Engineer: How does a minibinder grip a site where a helix offers glycine, leucine and tyrosine for packing, while nearby loop backbone and acidic side chains need polar partners? The target is the sigma 54 modulation protein / S30EA ribosomal protein from Pseudonocardiaceae, possibly one domain of it.

Target: MQIQVNTDHNIHGGEGLATYVTTDLESSLSRFSGWLTRVEVHLSEDGGSKPEDKKCVIEARPGGKQPVAVTHHATTVDDAYAGAASKLGRVLDSRYSRAHDHKGSDSIRHMPAPEDPELVGVIEDEPRD

Starting binder: SEKEKLERIIRALERYYKEKGGNLSDEEIDDFIEKNGGVKEVKRLVKKYPSSNRYLWYILQAAVKEMEKEQQ

The predicted pose of the binder on its target:
């Protein structure tokens, strides 16, 4: 899982901010590390006087699948990041569960066997590992 | 007591950070360090002790590293 931290020109903190975010995300998203290929963090600040003018967008890319993005606003740079990271964890938990329990890995007996209509005969598109 | 000294510095930095609108510039961090023990003392403390404020702790670590390069 590769993590990239991008900041707008008016967001400061440099290497220290990037190290903090990278280290924190590696820990908090470790359960998805085999599934995610890339995570991009974007931090920005509006030039206005609004109290919650720091914004963090985090985009996560599961291998070969559509990315997931979340946004959070806060009064400080680290709180904007923390709120976005929390949202991302919840979204990824939901997406991960759906991706891995789609075929009823627990048992067909616990879920009505979904009709696998032939038209969904998406045969596989993952014949690989 | 050295760990307590680091925590007092981190708490002072936290107040300063909020006063600056939750976004510290490199110049603001450098100024804070010079007024709160100087590069050598802050570097010694952040290398020896962790802090519960991980963000500001990393900010200080990076700042003292850069300030030392400027002293060369």
């Amino acid at each position: 899982m590769q993590i990239q931290v991008n900041t707008d020109h008016n967001i400061h903190g440099g290497e220290g901010l990037a190290t903090y975010v990278t280290t924190d995300l590696e820990s908090s998203l470790s359960r998805f590390s085999g599934w995610l290929t890339r995570v991009e963090v974007h931090l920005s600040e509006d030039g206005g006087s609004k109290p919650e003018d720091k914004k963090c967008v985090i985009e996560a890319r599961p291998g070969g699948k559509q990315p997931v993005a979340v946004t959070h606003h806060a009064t400080t740079v680290d709180d904007a990041y923390a709120g976005a990271a929390s949202k991302l964890g919840r979204v990824l938990d939901s997406r991960y569960s759906r991706a891995h329990d789609h075929k009823g890995s627990d048992s067909i007996r616990h879920m009505p066997a979904p009709e696998d209509p032939e038209l969904v005969g998406v045969i596989e598109d993952e014949p690989r590992d | 007591s050295e760990k307590e000294k680091l925590e007092r510095i981190i708490r002072a930095l936290e107040r300063y950070y909020k006063e600056k609108g939750g976004n510290l510039s490199d110049e603001e961090i450098d100024d804070f360090i010079e007024k709160n023990g100087g590069v050598k003392e802050v570097k010694r403390l952040v290398k020896k002790y962790p802090s519960s404020n991980r963000y500001l702790w990393y900010i200080l670590q990076a700042a003292v590293k850069e300030m030392e390069k400027e002293q060369q």

Analyst: Every structure and outcome here is computed, not measured. Initially, binder Tyr17 and the loop from Gly21 to Ser25 supply hydrogen bonds, while the binder's fourth helix lies against target Gly16 to Tyr20. Each variant edits the incumbent, the best binder so far, and its edits carry forward only if it wins.

Engineer: Tell me plainly whether tyrosine in place of Asp30, phenylalanine in place of Tyr55 and glycine in place of Ala62 help or harm binding.

Analyst: They are predicted to harm it. Phe55 keeps the packing on target Leu17, Tyr20 and Asp78, but binder Tyr17 loses its packing and side-chain hydrogen bond with that aspartate. Position 30 makes no lasting contact, and glycine may loosen the binder helix.

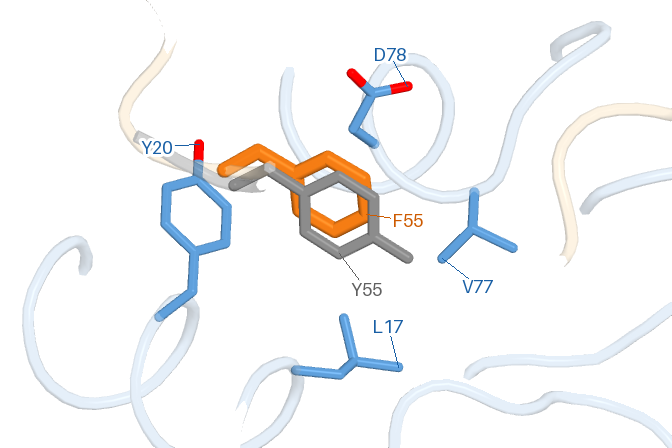
Phenylalanine (orange) in place of Tyr55 (gray), with target Leu17, Tyr20, Val77 and Asp78 (blue). Dashes in these pictures mark polar contacts in a single prediction; the text counts only contacts that most of the models share.

Engineer: Do histidine in place of Tyr58, alanine in place of Ile59 and aspartate in place of Glu66 strengthen or weaken the complex?

Analyst: They weaken it greatly in prediction, leaving no reliable placement. Tyr58 covers target Gly16, Thr19 and Tyr20, and Ile59 covers target Gly13, Gly16 and Leu17. Alanine may be too short to reach those glycines.

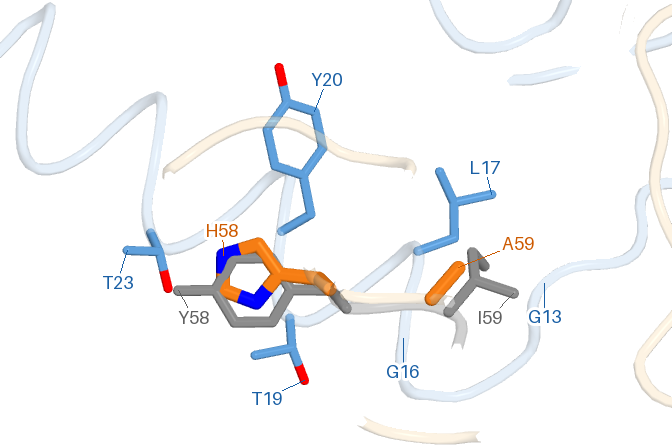
Histidine in place of Tyr58 and alanine in place of Ile59, with target Gly16, Leu17 and Tyr20.

Engineer: Quick check on lysine in place of Gly22 and histidine in place of Asn23: gain, loss, or wash?

Analyst: A large predicted loss, with uncertain docking. Gly22 hydrogen-bonds to the target's Val77 backbone, and Asn23 to target Glu45 and the backbone of Asn10 and His12. Larger residues probably disrupt that network.

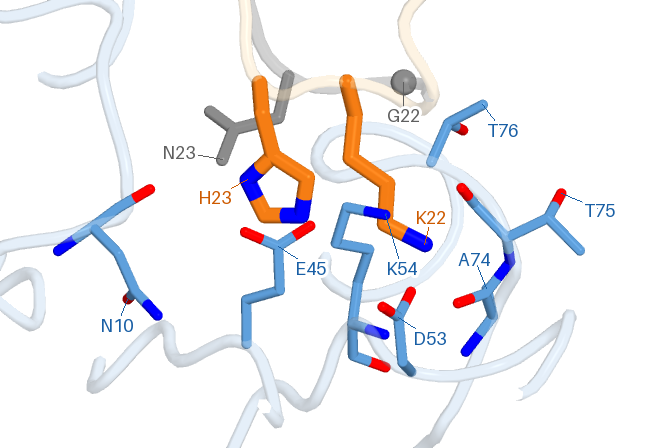
Lysine in place of Gly22 and histidine in place of Asn23, overlaid on the earlier pose, with target Asn10, Glu45 and Lys54.

Engineer: Do glutamine in place of Gly21, tyrosine in place of Leu24 and arginine in place of Glu66 help or harm?

Analyst: They harm predicted binding badly. Arginine should relieve repulsion from target Glu15, yet no dependable pose emerges. Gly21's backbone bond to target Lys54 may need a turn that favors glycine.

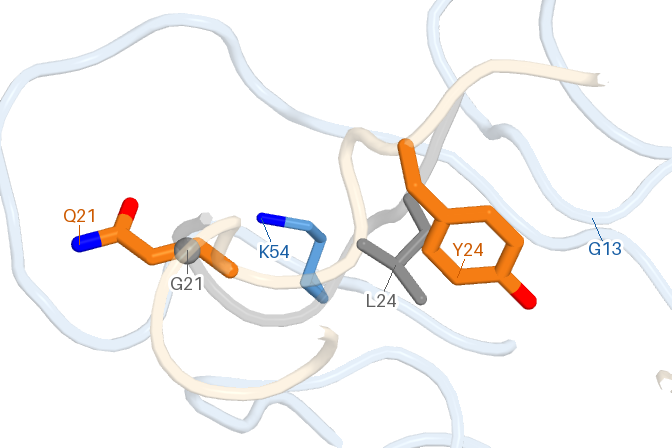
Glutamine in place of Gly21 and tyrosine in place of Leu24, with target Gly13 and Lys54.

Engineer: Do phenylalanine in place of Tyr55 and threonine in place of Tyr58 strengthen or weaken the complex?

Analyst: They weaken the modelled complex. Phe55 keeps its packing, but Thr58 misses target Gly16, and binder Ile59 leaves target Gly13. Poorer coverage of the glycines may contribute.

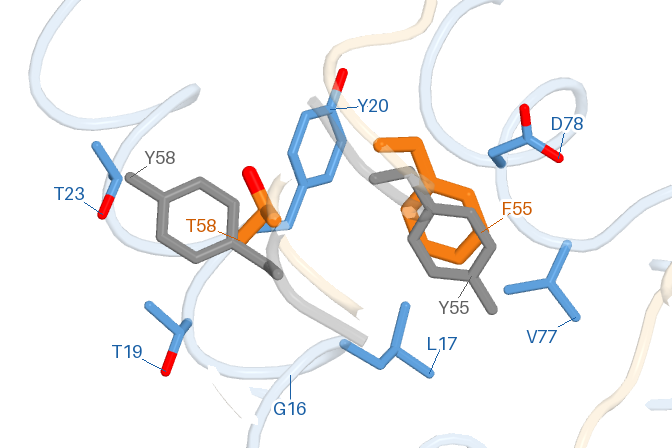
Phenylalanine in place of Tyr55 and threonine in place of Tyr58, with target Gly16, Leu17 and Tyr20.

Engineer: Tyrosine in place of Arg54, leucine in place of Tyr58 and arginine in place of Ile59: gain, loss, or wash?

Analyst: A heavy computed loss, without a trustworthy pose. All three original residues rest on the target helix, and burying arginine's charge beside target Leu17 is probably costly.

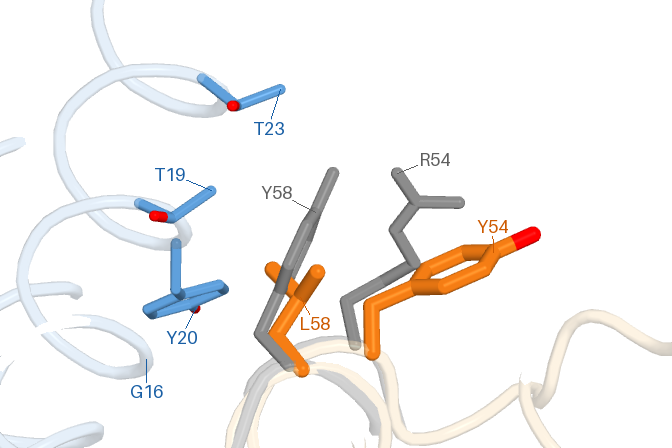
Tyrosine in place of Arg54 and leucine in place of Tyr58, overlaid on the earlier pose, with target Gly16, Thr19 and Tyr20.

Engineer: Do serine in place of Asp26 and isoleucine in place of Tyr58 help or harm?

Analyst: They harm predicted binding severely, leaving the placement unresolved. Asp26 only grazes target Gly13, so isoleucine may fit poorly where the ring meets target Tyr20, though neither edit is isolated.

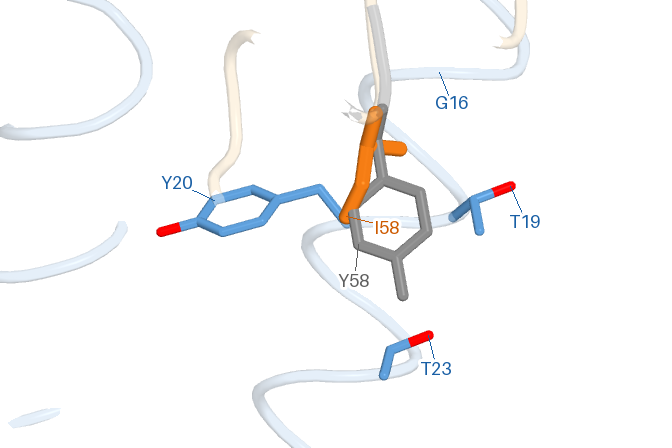
Isoleucine in place of Tyr58, overlaid on the earlier pose, with target Gly16, Thr19 and Tyr20.

Engineer: Do asparagine in place of Tyr17, leucine in place of Asn23 and threonine in place of Ile59 strengthen or weaken the complex?

Analyst: They weaken it sharply in prediction, and docking becomes unreliable. Tyr17 hydrogen-bonds to the backbone of target Val77 and Asp78, which asparagine probably cannot reach. Leucine's side chain cannot supply Asn23's hydrogen bonds.

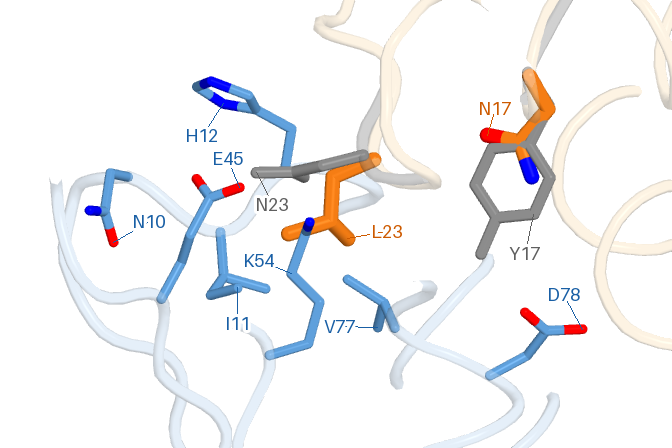
Leucine in place of Asn23 and asparagine in place of Tyr17, overlaid on the earlier pose, with target His12, Glu45 and Asp78.

Engineer: Lysine in place of Tyr17, threonine in place of Tyr58 and tryptophan in place of Ile59: gain, loss, or wash?

Analyst: A large predicted loss, with no settled arrangement. Lysine removes the ring lying on target Thr76 and Asp78, and tryptophan may crowd the target's glycines.

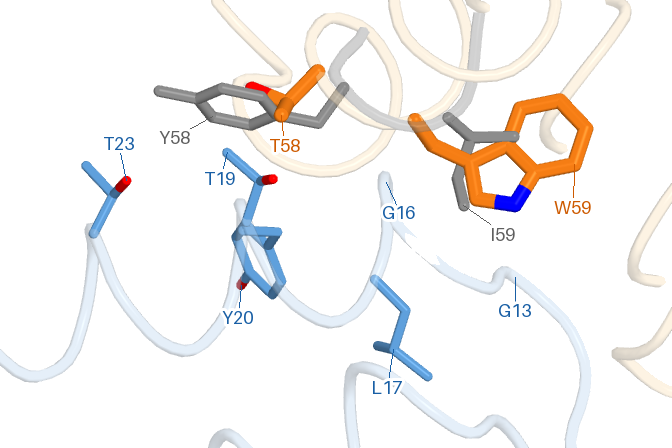
Threonine in place of Tyr58 and tryptophan in place of Ile59, overlaid on the earlier pose, with target Gly13, Gly16 and Tyr20.

Engineer: Do glutamine in place of Gly21 and histidine in place of Ser25 help or harm?

Analyst: They harm modelled binding greatly, and the pose is uncertain. Ser25 sits against target His12, where histidine may be too bulky. Both variants with Gln21 fare badly, hinting that the loop needs glycine.

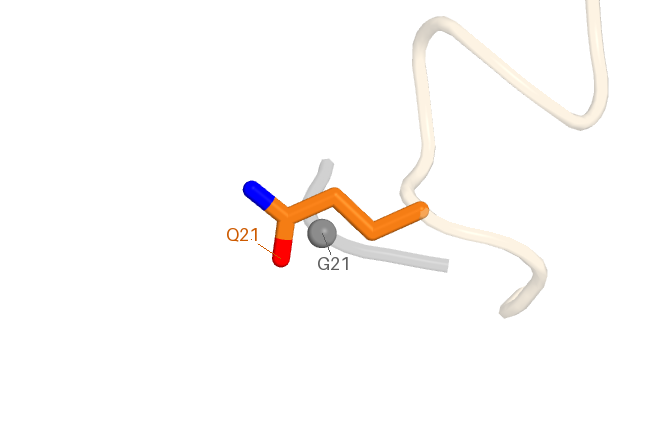
Glutamine in place of Gly21, with no target residue near enough to draw.

Engineer: Do proline in place of Arg54, glycine in place of Ala62 and glutamate in place of Lys65 strengthen or weaken the complex?

Analyst: They are predicted to weaken it. Pro54 still meets target Tyr20, but position 62 loses its light touch and position 65 its salt bridge to target Glu15. Either could contribute.

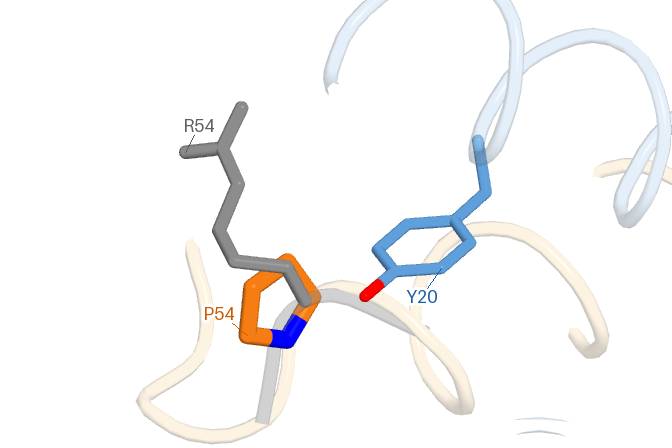
Proline in place of Arg54, with target Tyr20.

Engineer: Threonine in place of Ser25 and histidine in place of Tyr58: gain, loss, or wash?

Analyst: A predicted gain, making this the incumbent. Thr25 stays against target His12, His58 packs only against target Tyr20, and binder Ile59 loses target Leu17. These sparser contacts don't explain the gain, but the outcome suggests that His58's earlier setback came from its companion edits.

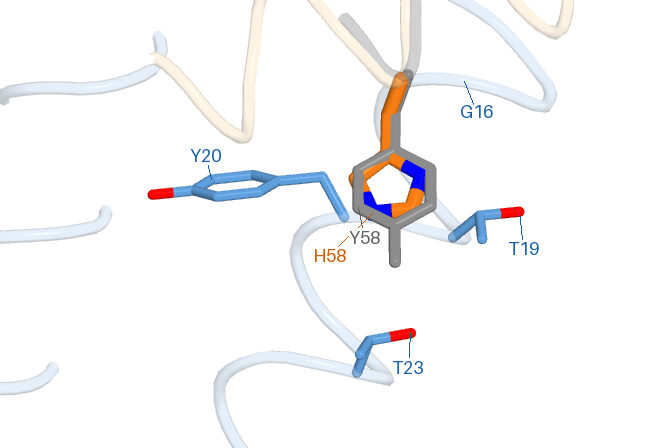
Histidine in place of Tyr58, with target Gly16, Thr19 and Tyr20.

Engineer: Do isoleucine in place of Arg54, methionine in place of Ile59 and asparagine in place of Lys65 help or harm?

Analyst: They harm computed binding badly, with no credible docking. Asparagine cannot keep the salt bridge to target Glu15, and flexible methionine may cover target Gly13 and Gly16 less snugly.

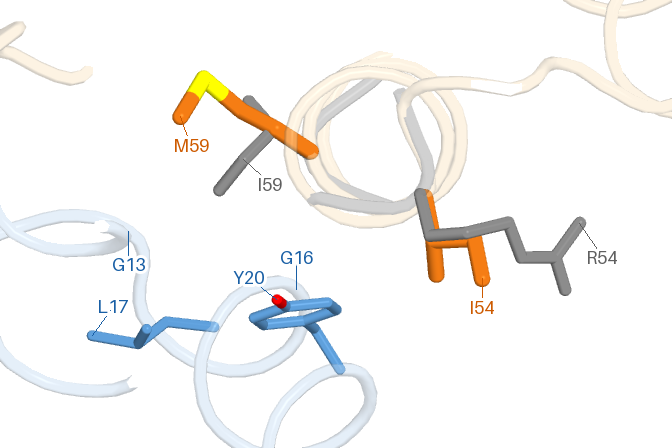
Isoleucine in place of Arg54 and methionine in place of Ile59, overlaid on the earlier pose, with target Gly13, Gly16 and Tyr20.

Engineer: Do proline in place of Arg54, methionine in place of Ile59 and valine in place of Ala62 strengthen or weaken the complex?

Analyst: They greatly weaken the predicted complex, leaving its geometry doubtful. The earlier Pro54 variant stays docked, so suspicion falls on methionine, or on valine crowding target Glu15 and Gly16.

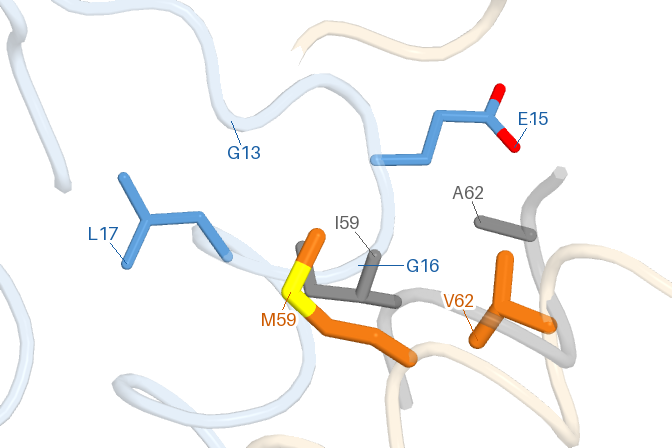
Methionine in place of Ile59 and valine in place of Ala62, with target Gly13, Glu15 and Gly16.

Engineer: Leucine in place of Tyr17 and serine in place of Leu24: gain, loss, or wash?

Analyst: A large modelled loss, without a reliable pose. Leucine lacks the hydroxyl for bonding to target Val77 and Asp78. Leu24 only brushes target His12 and Gly13, but may support its own loop.

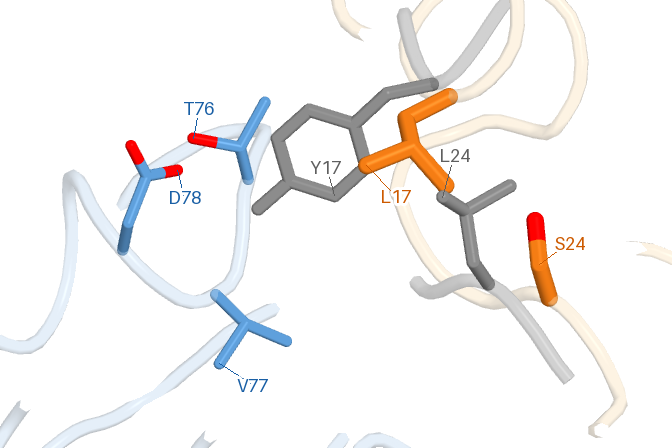
Leucine in place of Tyr17 and serine in place of Leu24, overlaid on the earlier pose, with target Thr76, Val77 and Asp78.

Engineer: Do methionine in place of Ile10, arginine in place of Lys47 and serine in place of Ala62 help or harm?

Analyst: They help predicted binding, and all join the incumbent. Ser62 turns a glancing contact into a hydrogen bond with the target's Gly16 backbone, though binder Arg54 leaves target Tyr20. The other edits make no lasting contact, so serine is a plausible but unproven cause.

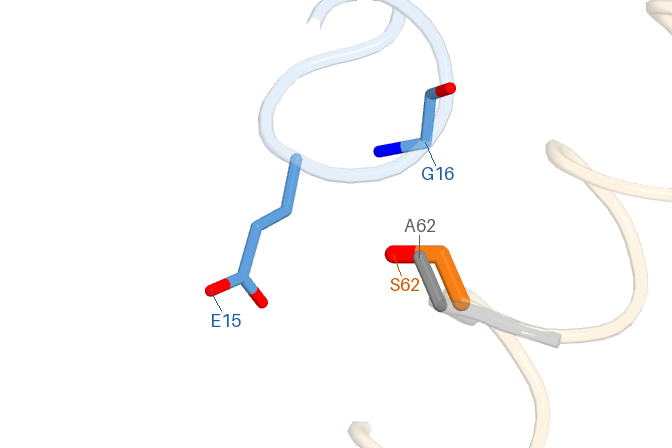
Serine in place of Ala62, with target Glu15 and Gly16.

Engineer: Do methionine in place of Asn53 and leucine in place of Tyr55 strengthen or weaken the complex?

Analyst: They weaken it severely in prediction, with no clear placement. Asn53 only skims target Tyr20, whereas Tyr55 spans target Leu17, Tyr20 and Asp78. Phenylalanine preserves that packing, suggesting that the aromatic ring matters.

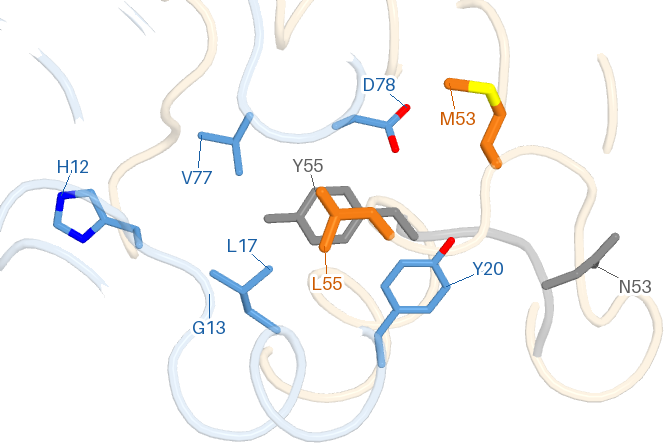
Leucine in place of Tyr55 and methionine in place of Asn53, with target Leu17, Tyr20 and Asp78.

Engineer: Valine in place of Ile29, lysine in place of Asp30 and leucine in place of Gln61: gain, loss, or wash?

Analyst: A computed gain, and a new incumbent. None of these positions steadily touches the target before or after, yet binder Arg54 regains target Tyr20 and binder Ile59 regains target Leu17. The binder's helices may settle differently.

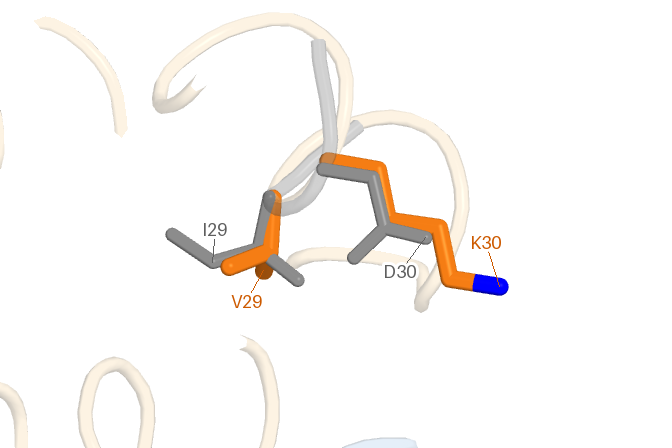
Valine in place of Ile29 and lysine in place of Asp30, with no target residue near enough to draw.

Engineer: Do glutamate in place of Pro50, phenylalanine in place of Tyr55 and alanine in place of Ser62 help or harm?

Analyst: They harm predicted binding, and the contacts hardly explain why. Position 50 has no stable contact, Phe55 keeps its packing, and Ser62 only grazes target Glu15 and Gly16 in this incumbent. Every Phe55 variant loses, which implicates the missing hydroxyl without isolating it.

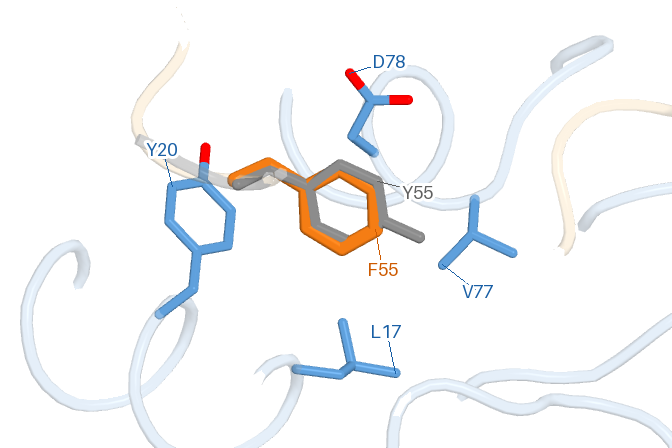
Phenylalanine in place of Tyr55, with target Leu17, Tyr20, Val77 and Asp78.

Engineer: Which design is best overall?

Analyst: The incumbent carrying Met10, Thr25, Val29, Lys30, Arg47, His58, Leu61 and Ser62. It is predicted to be far better than the start, with a confidently modelled interface.

Final binder: SEKEKLERIMRALERYYKEKGGNLTDEEVKDFIEKNGGVKEVKRLVRKYPSSNRYLWHILLSAVKEMEKEQQ

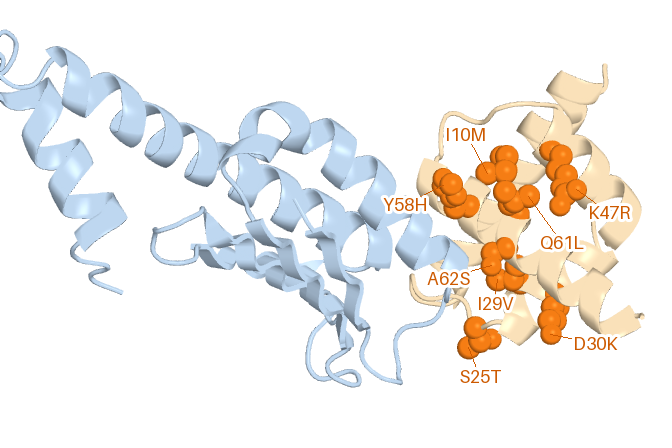
The final complex, with the target pale blue, the binder pale orange and side chains that differ from the start as orange spheres.

Engineer: What does this target want from a binder?

Analyst: The predictions favor binder Tyr17 bonding to target Val77 and Asp78, glycines at 21 and 22 for backbone hydrogen bonds, and Asn23's amide linking target Asn10, His12 and Glu45. A small side chain at binder position 25 suits target His12. On the binder's fourth helix, they favor Tyr55 across target Leu17 and Tyr20, a ring such as His58 against that tyrosine, Ile59 over the target's glycines, and a small residue such as serine at 62.

Because the edits come in groups, each preference is an inference. The predictions argue against adding much bulk to the binder's loop, replacing its Tyr17, Tyr55 or Ile59, or putting glycine at 62.